# A minibinder against a bacterial toxin-antitoxin translational repressor

The surface this binder covers is made of a helix, the end of a strand and the loops beside them, and it mixes nonpolar side chains with polar and charged ones. It belongs to the cytotoxic translational repressor of a bacterial toxin-antitoxin stability system.

Target sequence: MSWTVGISGRVAKQIRRLPEPVRAIARQLVHEIETSGPVRQGWPHYGKITGRPGCHHCHIRRGRPTYVAVWKEAGEAQEVEVTYVGTHEGADYGRLC

Starting sequence of the 65-residue helical minibinder: QAETEAELEGSKASMKGNPEYFFAAEKLMRLIKDSRGDPKLYASRVAFMRELIVSDNRVEAAKRQ

Predicted starting complex, target first:
């Protein structure tokens, strides 16, 4: 069973600006969502966003700054949108979920 | 699985000259080990680790030109 993952041009640009090995991690995350769904237990700091049903996040780069990815389950079944790839400080879950 | 992981750990060790690659490889190795009970996820993560190794080798080759 597979999931459709949507990535806007803006988020694609966020991913392209990452160092190549970090981009590889982001690509693996998307691949895992596509093949197994939005729950990614075991990923660094993975969790569902409290108060935002169907919204998930994890860290994709530890450091200063820490980089995170945010994704939400979209309106149709088995659809996910990656809404953000960027710094932890820049993640506004109220707008991203 | 043990033989595959030993091979990948050796390849990761050779990446120490590329800190961003080495750090990514460490994270991916942990994910690989966490997926031992899920053959499809395991294979996917191993395949990505091998792609990361190829990418690191390409960067190292470019530096020598």
């Amino acid at each position: 069973m597979s999931w459709t993952v949507g990535i806007s041009g803006r988020v694609a640009k966020q991913i392209r600006r990452l160092p190549e090995p970090v981009r590889a991690i982001a690509r693996q995350l998307v691949h895992e969502i596509e093949t197994s769904g939005p729950v990614r237990q075991g990923w660094p700091h993975y969790g569902k966003i409290t108060g935002r049903p169907g919204c998930h996040h994890c860290h994709i780069r530890r450091g200063r700054p820490t980089y995170v990815a945010v994704w939400k389950e979209a309106g149709e079944a088995q659809e996910v949108e990656v809404t953000y790839v960027g710094t932890h400080e820049g993640a506004d879950y109220g707008r991203l979920c | 699985q043990a033989e595959t992981e030993a091979e990948l750990e050796g390849s990761k060790a050779s990446m120490k000259g590329n800190p961003e690659y080495f750090f990514a490889a460490e994270k991916l190795m942990r994910l690989i080990k966490d997926s031992r009970g899920d053959p499809k996820l395991y294979a996917s993560r191993v395949a990505f680790m091998r792609e990361l190794i190829v990418s690191d080798n390409r960067v190292e080759a470019a530096k020598r030109q």

All structures here are computed, and so is each verdict on whether a mutation helps, harms or leaves binding alone; nothing is measured. Each trial is made from, and compared with, the best design so far, called the template. Mutations are always in the binder.

## The third helix and its neighbours

What do R45P, F48L and L52F, all in the binder's third helix, do to the starting design? The variant ranks worse. Neither design has a reliably predicted position on the target, so contacts cannot explain this. Proline tends to disrupt helices, but its effect is not isolated.

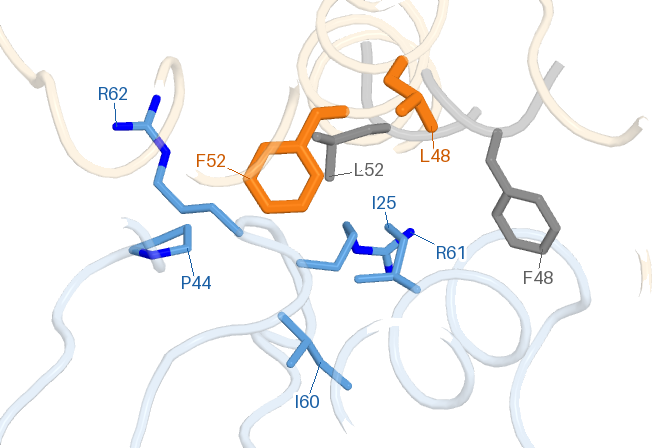
L52F and F48L near target I25, P44, I60, R61 and R62, with the old binder laid onto the new pose, old side chains gray, new ones orange and target residues blue. The close-ups each come from a single predicted structure, whose polar contacts are dashed; the discussion ignores those that don't recur across predictions.

How does R45M fare alongside E20F and R30K in the second helix? It underperforms in silico. Two charged side chains become nonpolar and arginine becomes lysine, but the binder's placement stays too uncertain to suggest a cause.

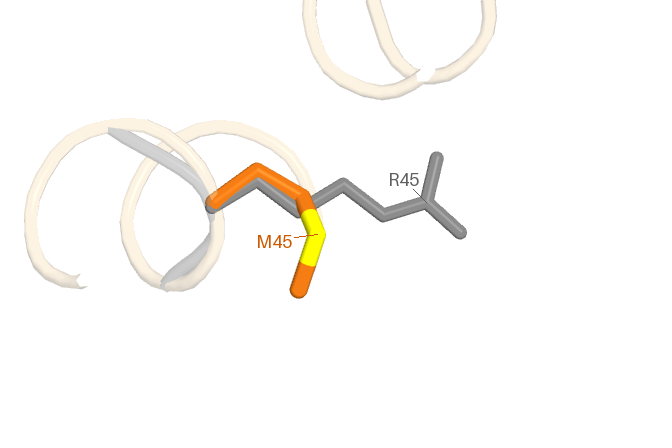
R45M, with the old binder laid onto the new pose and no target residue close enough to draw.

What happens with F48A alone? The modelled interface improves greatly, and this variant becomes the template. The binder now takes a well-defined position, with A48 against target Q28. Probably the two helices approach so closely here that a methyl group fits where a phenyl ring cannot.

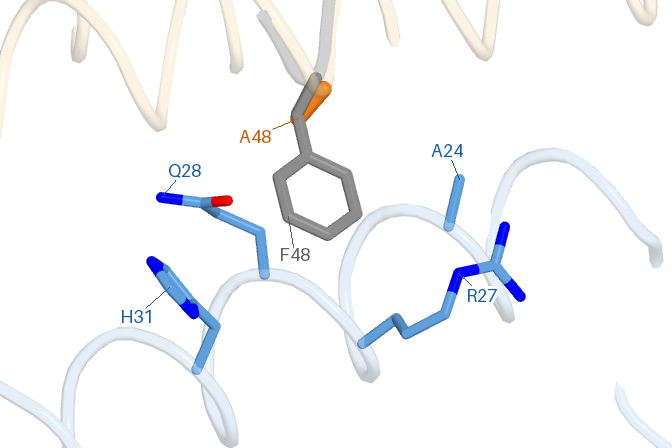
F48A beside target A24, R27, Q28 and H31.

What follows from L41K, E51A and S55D along the same helix? The result is a far poorer predicted binder. In the template, L41 rests against target E32, E51 forms a salt bridge with target R27, and S55 hydrogen-bonds to target E20. The variant cannot be placed with confidence. Aspartate might repel target E20, but any of the mutations could be responsible.

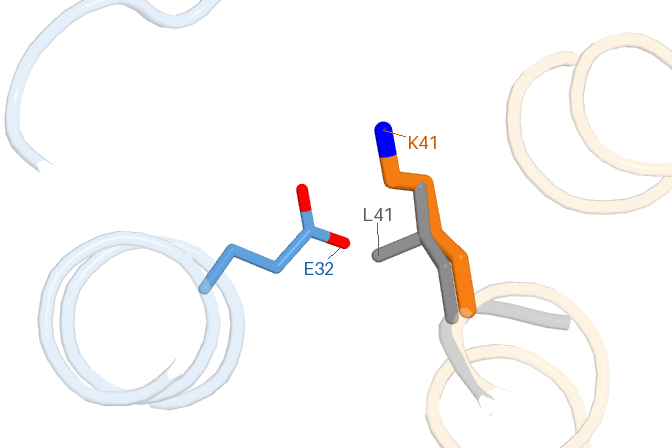
L41K beside target E32.

## The target's helix and the loop around W43

How does L31Q, in the binder's second helix, compare? It comes out far behind in the prediction. Binder L31 lies against target W43, whereas the glutamine variant finds no dependable position. A polar amide is presumably a poor substitute for leucine against the tryptophan ring.

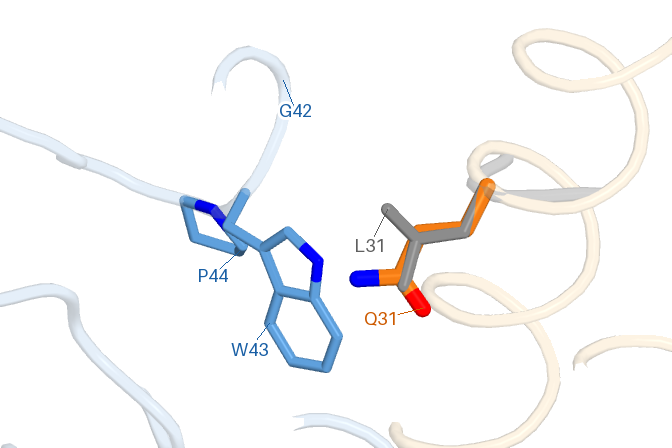
L31Q near target G42, W43 and P44, with the variant laid onto the earlier design's pose.

And L31V at the same position? It also ranks far worse. Valine loses the contact with target W43 and only grazes target G42. Together, these trials suggest that the site needs both the nonpolar character and the reach of leucine.

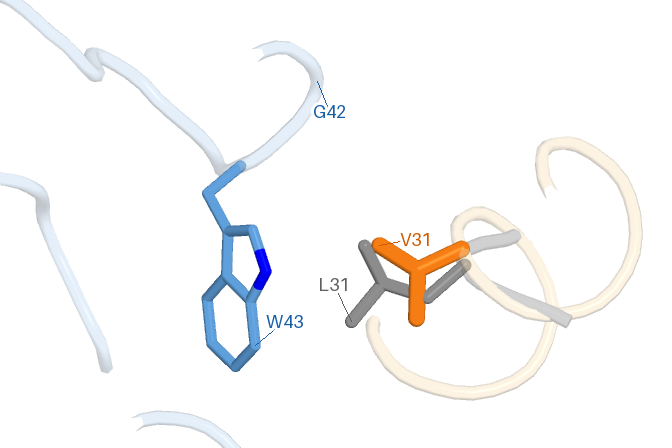
L31V beside target G42 and W43.

What is the effect of L28F, L41F and R58K together? The modelled interface deteriorates sharply. Binder L28, in the second helix, normally meets target I25, and L41 meets target E32, while R58 has no lasting partner. The variant's placement is uncertain. The aromatic rings may be too bulky for these sites, though no mutation is tested separately.

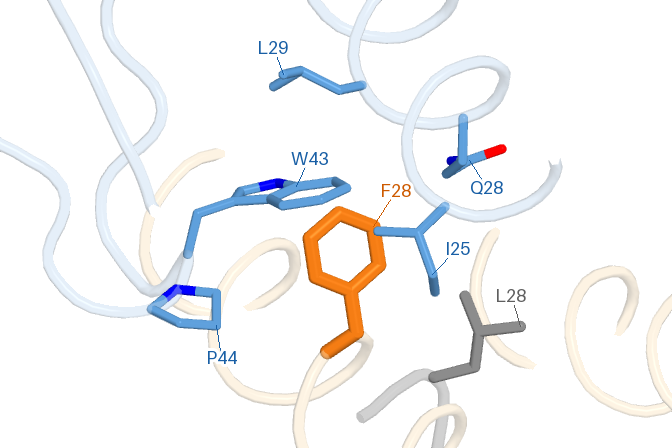
L28F among target I25, Q28, L29, W43 and P44, with the variant laid onto the earlier design's pose.

Where does Y21I, early in the second helix, leave the design? It underperforms by a wide margin in silico. Isoleucine touches target P21 just as tyrosine does, and binder E20 even gains contacts with target P19 and P21. The contacts therefore do not explain the loss; perhaps the broad ring covers the proline better.

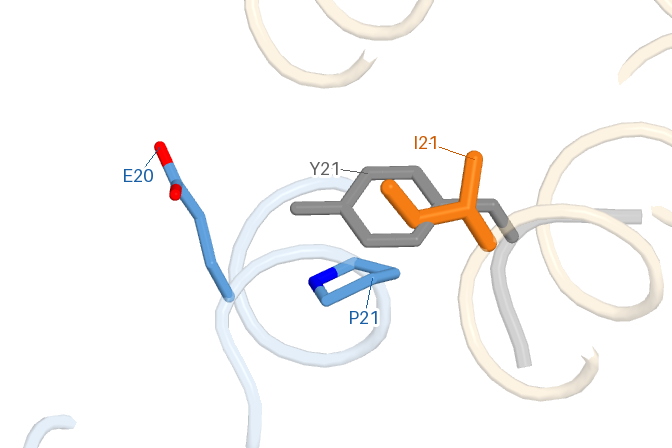
Y21I beside target E20 and P21.

What about S44V in the third helix? This is a much poorer predicted binder. Serine hydrogen-bonds to target Q28, while valine, which has no hydroxyl, leans on target H31 instead. The new nonpolar contact apparently cannot replace a short, well-placed polar one.

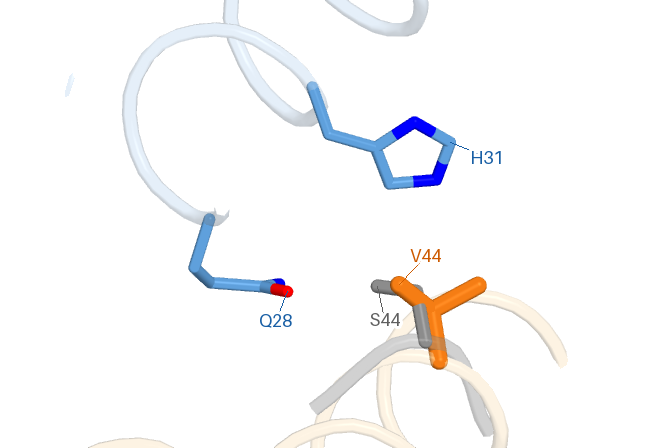
S44V beside target Q28 and H31.

## The second helix facing target P44 and R62

How does the template respond to K27T? The variant comes out ahead in the prediction, so the template now carries F48A and K27T. Lysine contacts target P44; threonine keeps that contact and adds target I25. Its compact, uncharged side chain plausibly suits this nonpolar patch better.

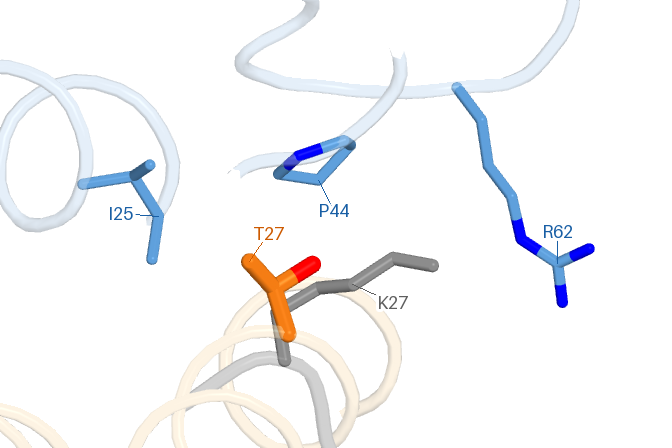
K27T among target I25, P44 and R62.

What does reversing a charge with R30E do? The ranking is about the same, and the template stays. Binder R30 only brushes target P44, whereas glutamate forms a salt bridge with target R62, and binder F23 gains contact with target R61. The new charge pair may earn little because water competes for both partners.

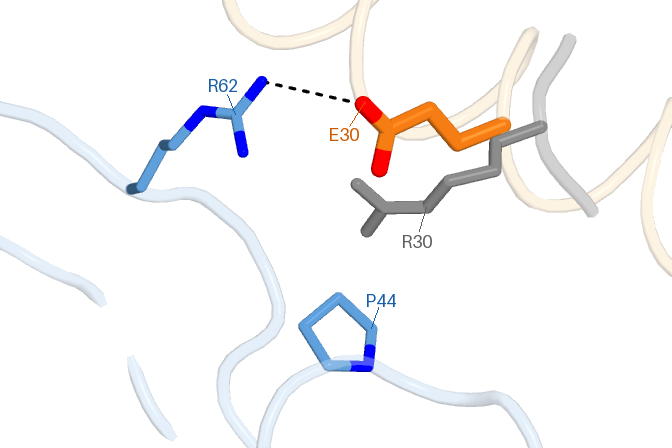
R30E beside target P44 and R62.

How do R30W, S44Q and S55Y fare as a set? They come out behind in the prediction. W30 lies on target P44 and hydrogen-bonds to the backbone of target G42. Binder F23 and A24 gain contact with target R61, and T27 bonds to the backbone of target I60. However, the serines' hydrogen bonds to target Q28 and E20 give way to packing, of Q44 on target H31 and Y55 on target E20. Those losses may outweigh the gains, which would agree with S44V.

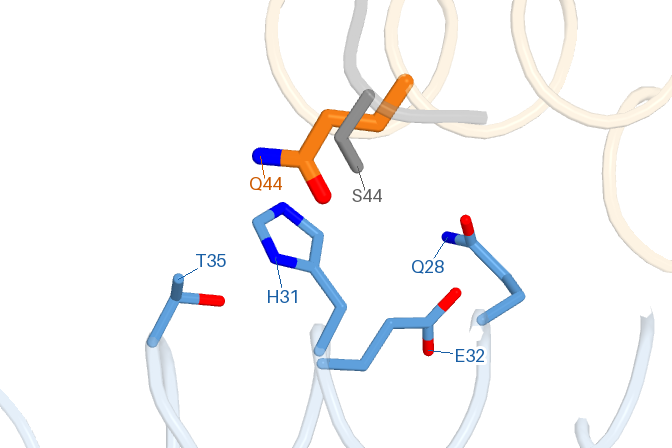
S44Q among target Q28, H31, E32 and T35.

## The rim of the interface

What comes of D34N in the second helix? Predicted binding is essentially unchanged, and the mutation is not kept. Aspartate and asparagine both just skim target G42, so the charge seems to matter little.

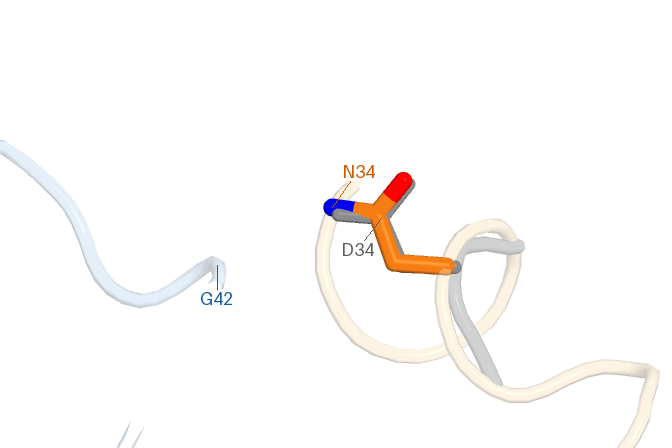
D34N beside target G42.

How does R30K, which keeps the positive charge, compare? It ranks level with the template and is set aside. A faint contact with target P44 becomes a faint one with target G42. As with R30E, the position appears tolerant.

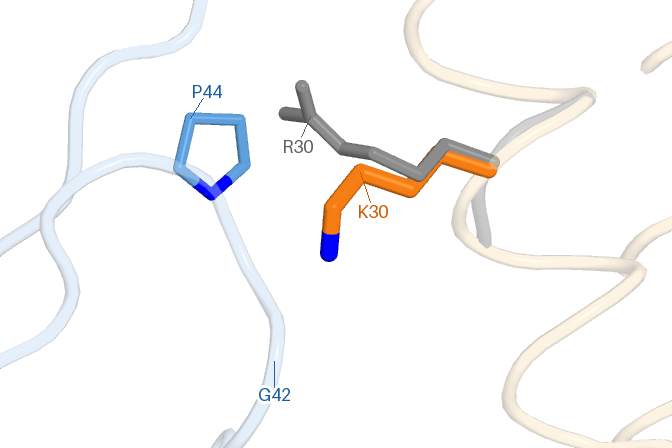
R30K beside target G42 and P44.

What does E51M do in the third helix? The variant performs about equally in silico, leaving the template as it is. Binder E51, which pairs with target R27 in the previous template, hardly reaches it in this one, and methionine has no consistent partner. There is apparently little to lose.

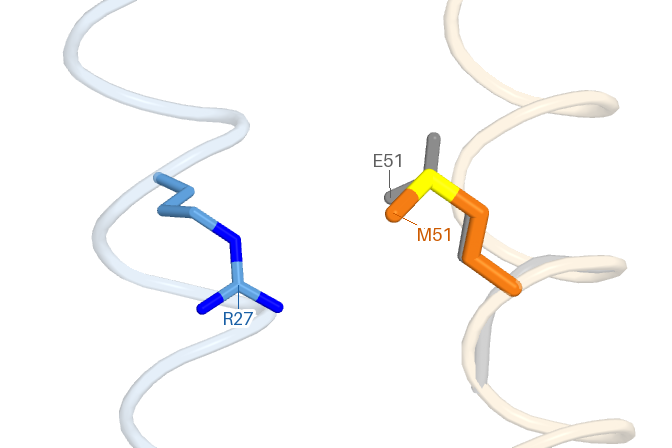
E51M beside target R27.

And E26Q in the second helix? The prediction is again roughly a tie, so E26 stays. Its salt bridge with target R62 disappears, and glutamine makes no lasting contact. Together with R30E, this suggests that pairing with that arginine contributes little.

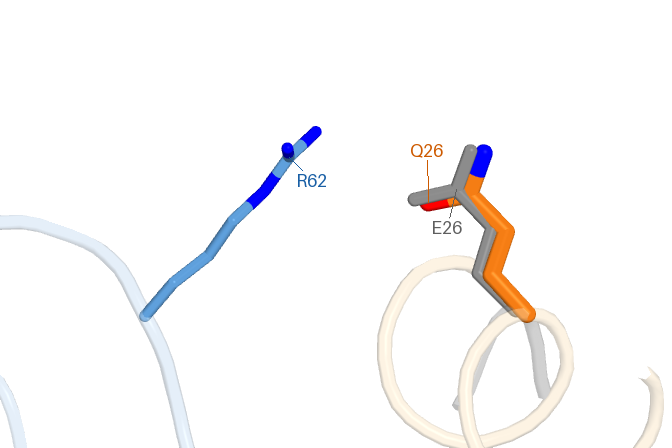
E26Q beside target R62.

What results from combining F23L, D34N and D56F? The variant outperforms the template in silico and replaces it. Where binder F23 scarcely meets target R62, leucine sits against target R61 and R62, whose long side chains offer nonpolar surface. N34 goes from a glancing contact to a hydrogen bond with the backbone of target G42, while position 56 has no steady partner before or after. Binder A24 also gains contact with target R61, T27 bonds to the backbone of target I60, and R30 settles onto target P44. D34N alone is neutral, which makes F23L a plausible contributor, but the credit belongs to the set.

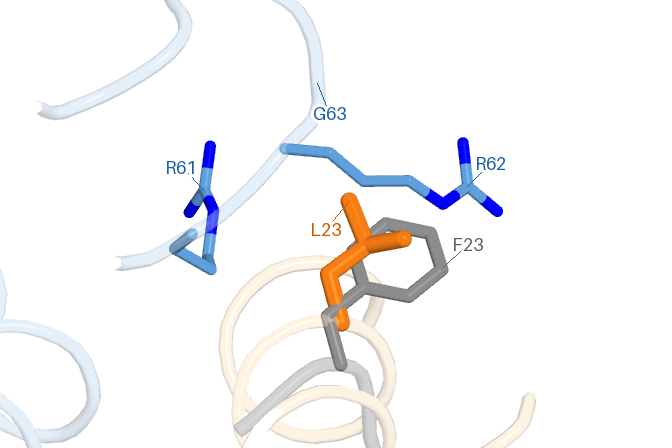
F23L beside target R61, R62 and G63.

## The whole interface

The best design of the series carries F23L, K27T, D34N, F48A and D56F. It ranks far better than the start, and its interface is predicted with confidence.

Its sequence: QAETEAELEGSKASMKGNPEYFLAAETLMRLIKNSRGDPKLYASRVAAMRELIVSFNRVEAAKRQ

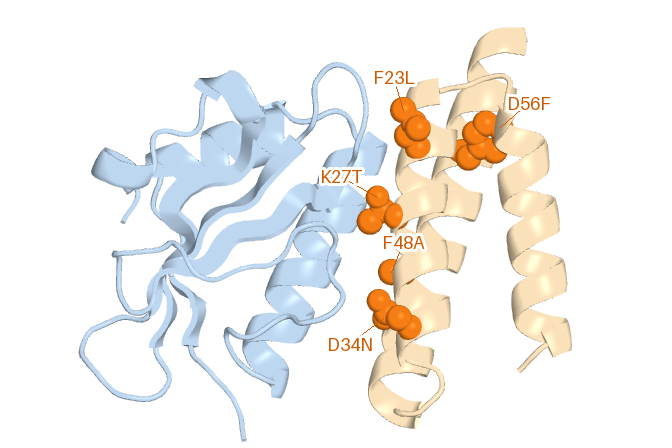
The final complex, with the target pale blue, the binder pale orange and side chains that differ from the start as orange spheres.

What does this target want from a binder? Along the binder's second helix, the predictions favor well-fitted packing: tyrosine at 21 on target P21, threonine at 27 by target I25, and leucine at 31 on target W43. Leucines at 23 and 28, facing the target's R61 and R62 and its I25 respectively, are supported only by combined trials.

Along the third helix, they favor small residues opposite target Q28: alanine at 48 and a hydrogen-bonding serine at 44. Binder L41 and R45 meet target E32, L52 meets target P21, and S55 bonds to target E20, though none is tested alone. Positions 26, 30, 34 and 51 tolerate the single mutations tried.

The predictions argue against a bulky ring at 48, a shorter or polar residue at 31, isoleucine in place of the ring at 21, and loss of the hydroxyl at 44. They reward close fit in the middle of the interface more than added salt bridges at its rim.